Biochemist: The target is a bacterial DUF3846 domain-containing protein.

Target sequence: MNPDFSQNGTWIYIDPDEQSIEQIEETLDLDTLCDLLRCEATDMEELGGPFLAYIDGEGASQERQTEWEFNENPFWGPMLIVKIGKEESWLETCDEEDLAVIEPLVKFLC

Starting minibinder sequence: PGNYRVTIRLRRKGRGFEFRGPVRAEEAAIRAEVRRLFPNALSFEIRPRAKPSDFDGLANLVDLAEMNR

In silico complex, binder last:
């Protein structure tokens, strides 16, 4: 549960240019989201289970964004994964078990 | 409730921002909540979406509004 109305928590950040998957601690606001995704428009995609993703809403331009795969589906550019809470919390922190579920589904295509 | 794709266009702090995402709720409830949470939005659209959403409700809009504070 987020106790102070900020979207503060630990999320999973995937950067295909760095070929990295990491937990990051951030207070999510639109400025931070845009900086992480390197965009000014975002789409939300459902990844399965409790996970939702924010991605670049204009990232389908392959000329500018590195293509990679999540669970055999193509994506372009960075992704920020958040976890939907079960009860009164909309978002919950992503823990090491969540990372272990996510990591095998990521395939960097080089 | 229906399956919709909601697009909201905002201008804040000298930046433009556009959100698009799935929402599964009654269309009237979506419209009311967007107007309540984003009274100064530049525009918004609610379009039917063929793929069902896995999540019910309006939480996506509330989260966006919190990030927009």

Structural biologist: All the structures and binding outcomes here are computed predictions, and none has been measured.

Biochemist: With the starting binder as our template, what does S53->K/N60->T do?

Structural biologist: It is predicted to destabilize the complex severely. In the template, loop residue S53 hydrogen-bonds to target E46, and N60 in helix 2 rests against target M44. The mutant cannot be placed reliably on the target, so I cannot say which change is responsible.

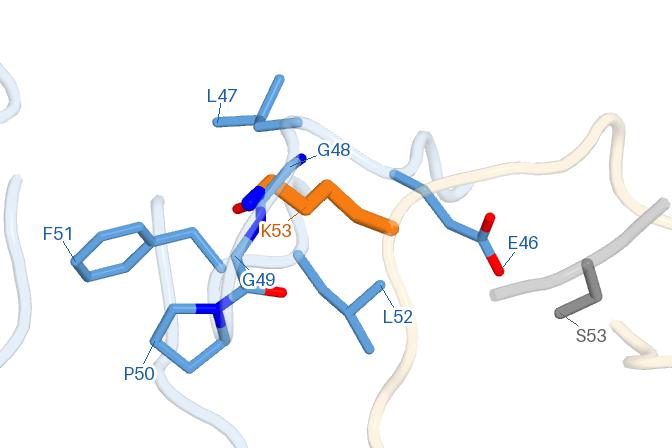
S53->K overlaid on the template's pose near target E46 and L52, with the old side chain gray, the new one orange and target residues blue. These views use one predicted model apiece and draw its polar contacts as dashes; some don't hold up in repeat predictions, and the text doesn't count them.

Biochemist: What about L10->P/F19->P, in the binder's strands?

Structural biologist: This is predicted to be strongly destabilizing, leaving no dependable pose. L10 in strand 1 only grazes target L30, while F19 in strand 2 packs against target M44. Proline lacks a backbone NH and suits strands poorly, so these changes probably distort the sheet that pairs with the target.

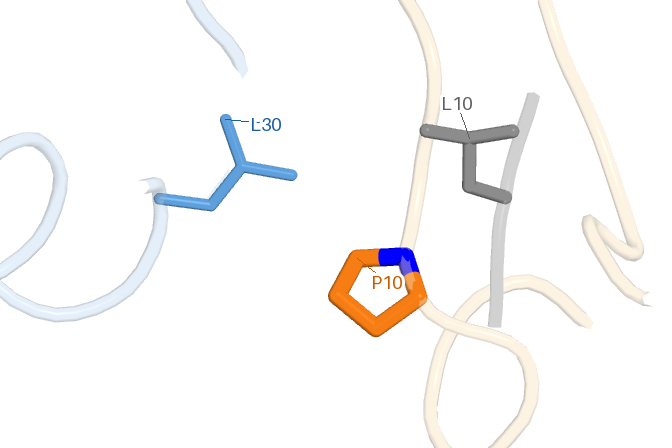
L10->P overlaid on the template's pose beside target L30.

Biochemist: And R15->I/R20->K/F55->L?

Structural biologist: The prediction is a large destabilization. In the template's strand 2, R15 and R20 form salt bridges with target D31 and D43, respectively. Loop residue F55 lies against target E46, P50, L52 and I84. Losing a charge and an aromatic ring could both matter, but the mutant's placement is too uncertain to tell.

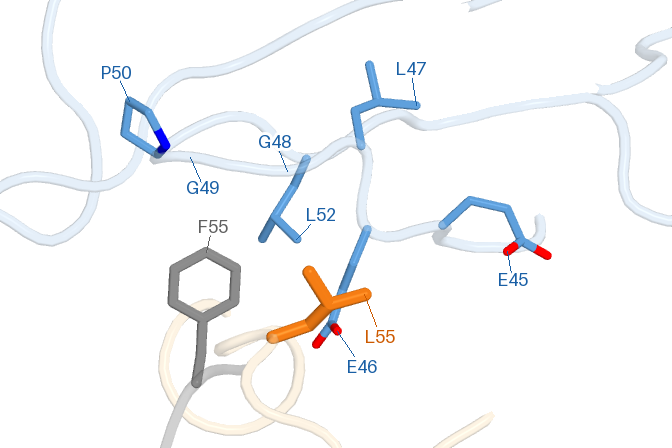
F55->L overlaid on the template's pose near target E46, P50 and L52.

Biochemist: How does D54->L fare alone?

Structural biologist: Predicted stability is essentially unchanged, so the template stays. This loop position keeps its backbone hydrogen bond to target E46, and leucine packs against that glutamate where aspartate puts a like charge nearby. That looks favorable, but contacts also shift elsewhere, with binder R20 losing its packing against target D43.

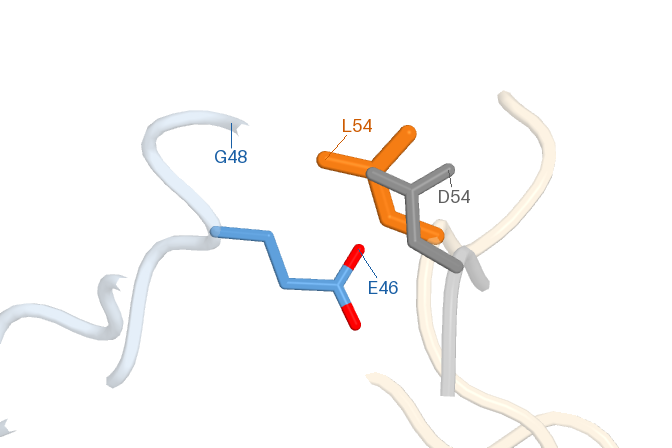
D54->L with target E46 and G48.

Biochemist: What happens with L10->I/R12->E?

Structural biologist: The pair is predicted to destabilize the complex greatly, and no reliable binding pose emerges. R12 in strand 1 normally touches target L30 and forms a salt bridge with target D31. Glutamate would plausibly repel that aspartate, though the branched isoleucine at binder position 10 may contribute too.

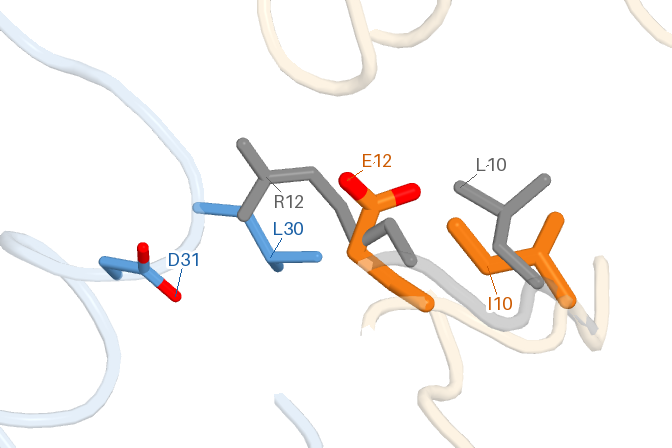
L10->I/R12->E with target L30 and D31.

Biochemist: How about R12->N/E18->V/R20->H?

Structural biologist: It is predicted to leave stability about the same and is not kept. Binder N12 and H20 lack the salt bridges to target D31 and D43, but binder V18 and H20 preserve the backbone hydrogen bonds to target E40, T42 and M44. This suggests that the strand pairing tolerates different side chains, and that neither bridge is essential.

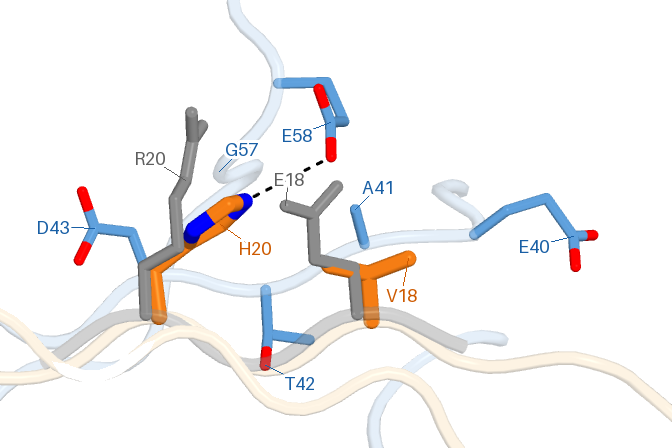
E18->V/R20->H with target E40, A41, T42 and D43.

Biochemist: What does D54->L/D63->V/E66->A give?

Structural biologist: It is predicted to stabilize the complex and becomes the template. Binder L54 again packs against target E46. In helix 2, V63 keeps the contact with target L91, and A66 touches target F5 as well as Q7. Shedding three negative charges may suit this acidic target. Since D54->L alone is neutral, the benefit seems to need one or both helix changes.

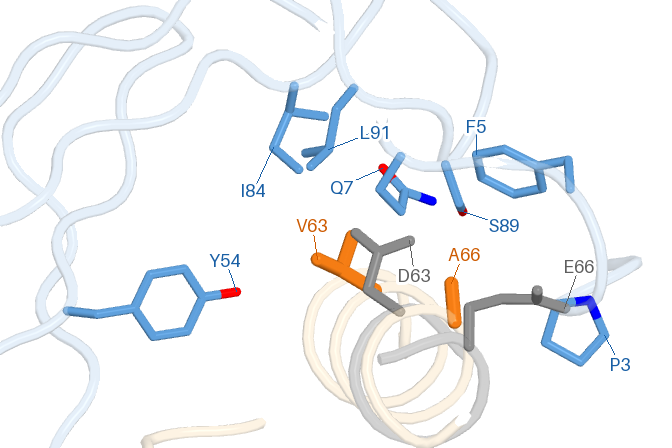
D63->V/E66->A with target F5, Q7 and L91.

Biochemist: And A59->R/V62->R, also in helix 2?

Structural biologist: The complex is predicted to be stabilized, and both changes carry forward. A59 hardly reaches target S89, whereas R59 lies against target I84 and E88 and hydrogen-bonds to the target backbone at G85 and E88. R62 makes less contact with target S89 than valine does. The contacts point toward binder R59, but either positive charge could help near this acidic loop.

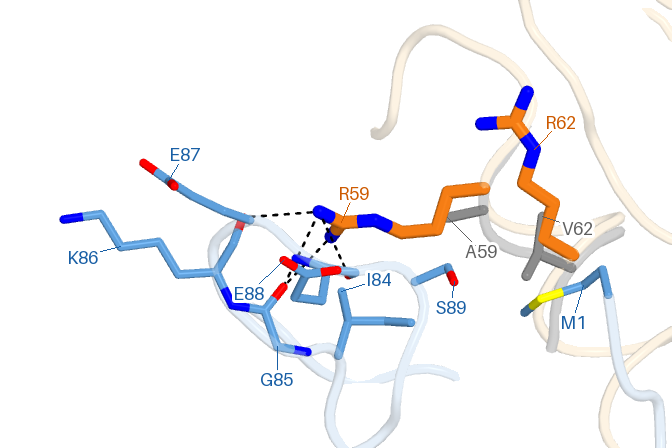
A59->R/V62->R with target I84, G85, E88 and S89.

Biochemist: What comes of P22->M/N60->M?

Structural biologist: A large predicted destabilization. P22 in strand 2 sits against target M44 and E46, while its replacement only brushes target D43. Binder M60 packs against target M44 and I84 but lacks the hydrogen bond that asparagine now makes to target E46. Either loss could outweigh the added hydrophobic surface.

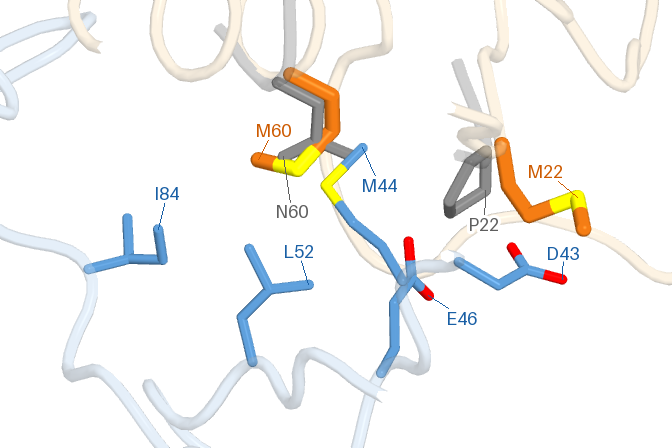
P22->M/N60->M with target D43, M44, E46 and I84.

Biochemist: What about R15->K/L54->K/L64->V?

Structural biologist: That mutant is predicted to destabilize the complex sharply. The template's R15 forms salt bridges with target D31, D35 and E40, its L54 packs against target E46, and its L64 in helix 2 skims target L30. Lysine may not reproduce arginine's broad network, but without a trustworthy pose the cause stays open.

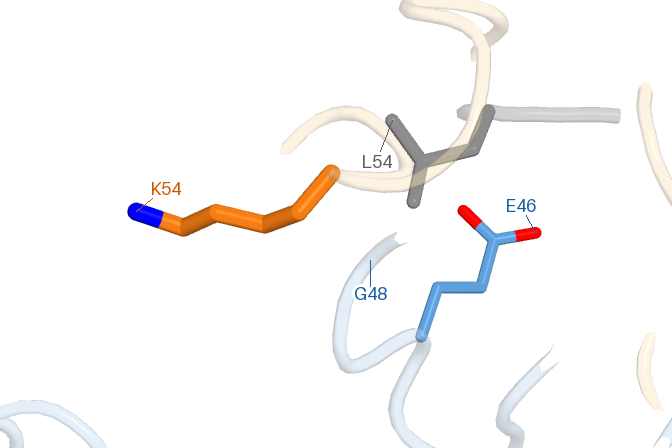
L54->K overlaid on the template's pose near target E46 and G48.

Biochemist: And the single change M67->E?

Structural biologist: It is predicted to be highly destabilizing, with no convincing pose. M67 in helix 2 nestles among target L28, D29, L30, L33 and Y54, and makes a backbone hydrogen bond with target L30. Glutamate would bring a charge into a largely hydrophobic patch beside an aspartate, which is probably costly.

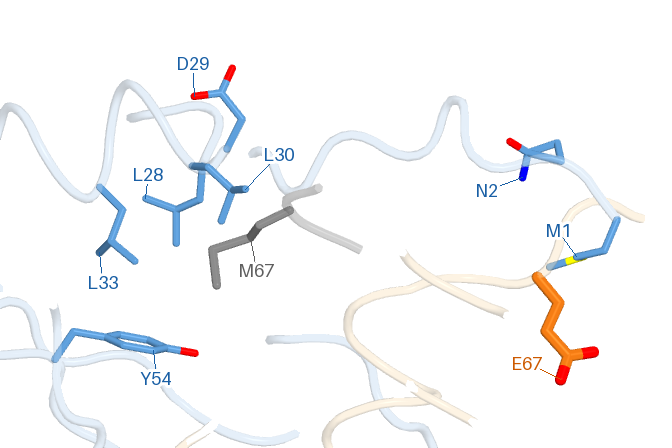
M67->E overlaid on the template's pose among target L28, D29, L30, L33 and Y54.

Biochemist: How does F17->L turn out?

Structural biologist: It is predicted to stabilize the complex and joins the template. At this strand 2 position, phenylalanine contacts target L30, D31 and C34, while leucine contacts target C34 and E40. Binder R12 and L64 now reach target L30, and binder K13 forms a salt bridge with target D31. The smaller side chain may let its neighbors settle closer.

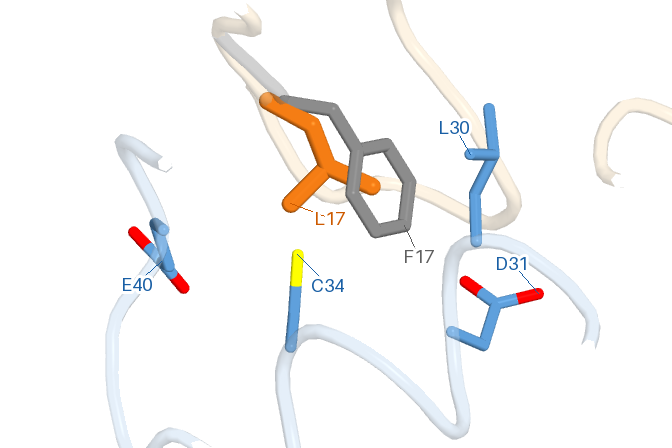
F17->L with target L30, D31, C34 and E40.

Biochemist: What about G16->D, next door?

Structural biologist: This change is predicted to be stabilizing and is kept. Glycine and aspartate alike make only marginal contact with target E40. Elsewhere, binder F19 gains packing against target L33, and binder R20 moves its salt bridge from target D43 to E58. The local contacts do not explain the gain, which may be indirect.

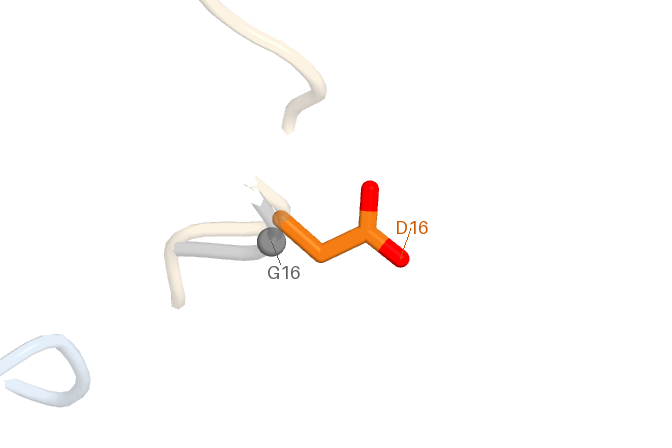
G16->D, with no target residue close enough to be drawn.

Biochemist: What is the effect of R59->E/R69->A?

Structural biologist: It is predicted to destabilize the complex. Binder E59 scarcely meets target E88, giving up arginine's packing against target I84 and E88 and its hydrogen bond to the backbone of target G85. The binder's terminal position 69 has no steady contact either way, so position 59 is the likelier cause, perhaps with charge repulsion involved.

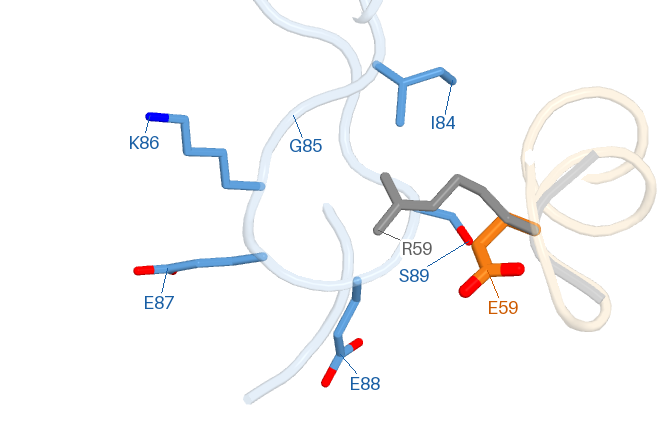
R59->E with target I84, G85, E87 and E88.

Biochemist: And R15->P/F55->V/N68->M?

Structural biologist: Together they are predicted to destabilize the complex heavily. Binder P15 touches target E40 but loses the salt bridges to target D31 and D35. Binder V55 only grazes target E46, where phenylalanine packs against both E46 and I84. Loop position 68 retains its contact with target L30, so I suspect the other two changes.

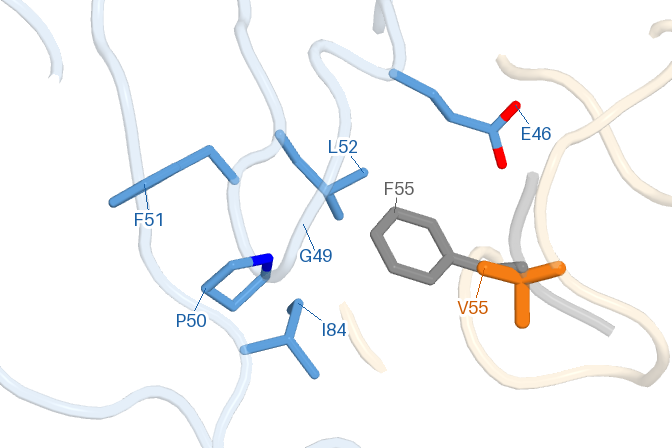
F55->V with target E46, L52 and I84.

Biochemist: What does M67->N do?

Structural biologist: The complex is predicted to be destabilized. Asparagine keeps the backbone bond to target L30 and adds a hydrogen bond to target Y54, but loses methionine's packing against target L28 and L33. Taken with the larger penalty for glutamate, this suggests that the site prefers a long nonpolar side chain.

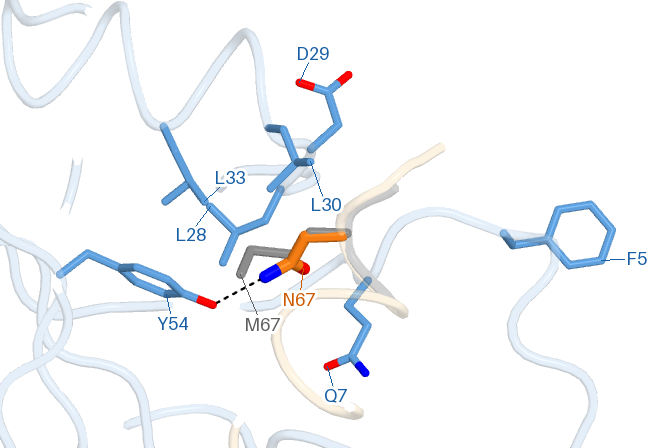
M67->N with target L28, L30, L33 and Y54.

Biochemist: How about G21->I?

Structural biologist: It is predicted to stabilize the complex, and the template takes it on. Glycine in strand 2 hardly touches target D43 and M44, whereas isoleucine packs against that methionine. Binder K51 also gains a salt bridge with target E45. A beta-branched residue may both add hydrophobic contact and steady the strand.

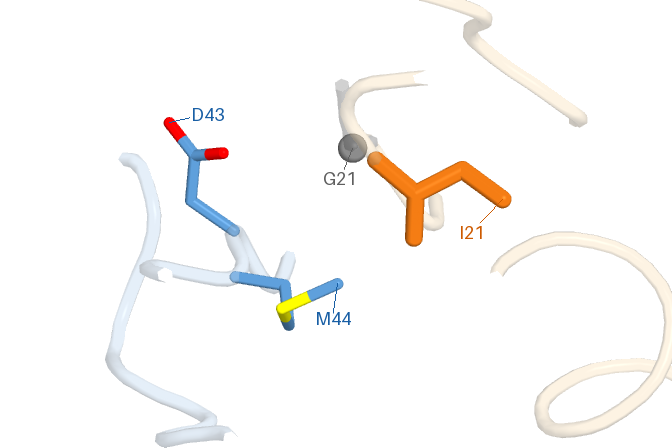
G21->I with target D43 and M44.

Biochemist: And F19->Y/S53->R/L54->N?

Structural biologist: Predicted stability stays about level, so the template stands. Binder Y19 adds a hydrogen bond to the backbone of target L30, and binder R53 forms a salt bridge with target E46. However, binder positions 54 and 22 stop packing against E46, and position 19 loses target T42. The gains and losses may cancel.

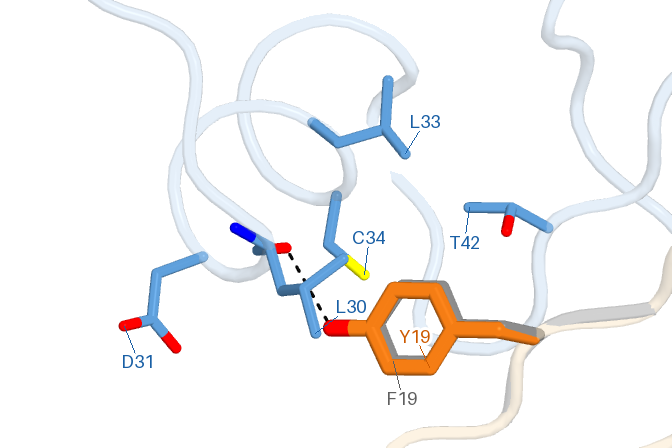
F19->Y with target L30, L33, C34 and T42.

Biochemist: Which design comes out best overall?

Structural biologist: The one carrying G16->D/F17->L/G21->I/D54->L/A59->R/V62->R/D63->V/E66->A, whose complex is predicted to be far more stable than the starting one.

Its sequence: PGNYRVTIRLRRKGRDLEFRIPVRAEEAAIRAEVRRLFPNALSFEIRPRAKPSLFDGLRNLRVLAAMNR

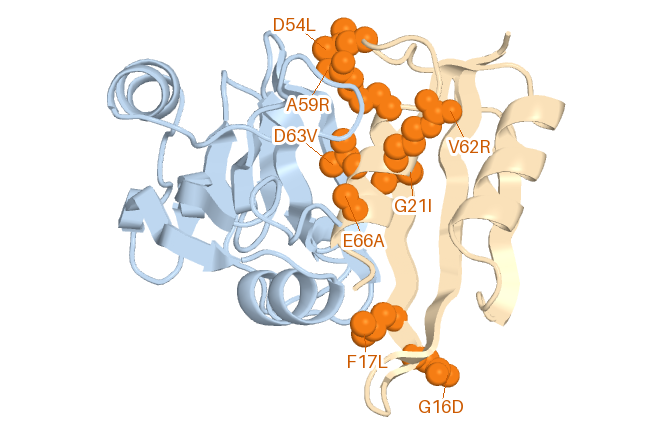
The final complex, with the target pale blue, the binder pale orange and side chains that differ from the start as orange spheres.

Biochemist: So what does this target want from a binder?

Structural biologist: The predictions favor a strand whose positions 18 and 20 pair through the backbone with target E40, T42 and M44. Around it they favor nonpolar packing: binder L17 and an aromatic residue at 19 near target C34, binder I21 and P22 against target M44, and binder F55 against target L52 and I84. Binder M67, among target L28, L30, L33 and Y54, has particularly clear support from single changes.

They also favor positive residues facing the acidic patches, notably binder R15 near target D31 and D35, and binder R59 and R62 near target E88, with uncharged residues at 63 and 66. That evidence comes from combined changes, as does the case for keeping binder N60 beside target M44 and E46.

They argue against polar or charged residues at binder position 67 and, less certainly, against new prolines in the strands, smaller side chains at 55, and acidic residues at 12 or 59. Charge seems to matter by location, since aspartate is favored at 16, which hardly contacts the target.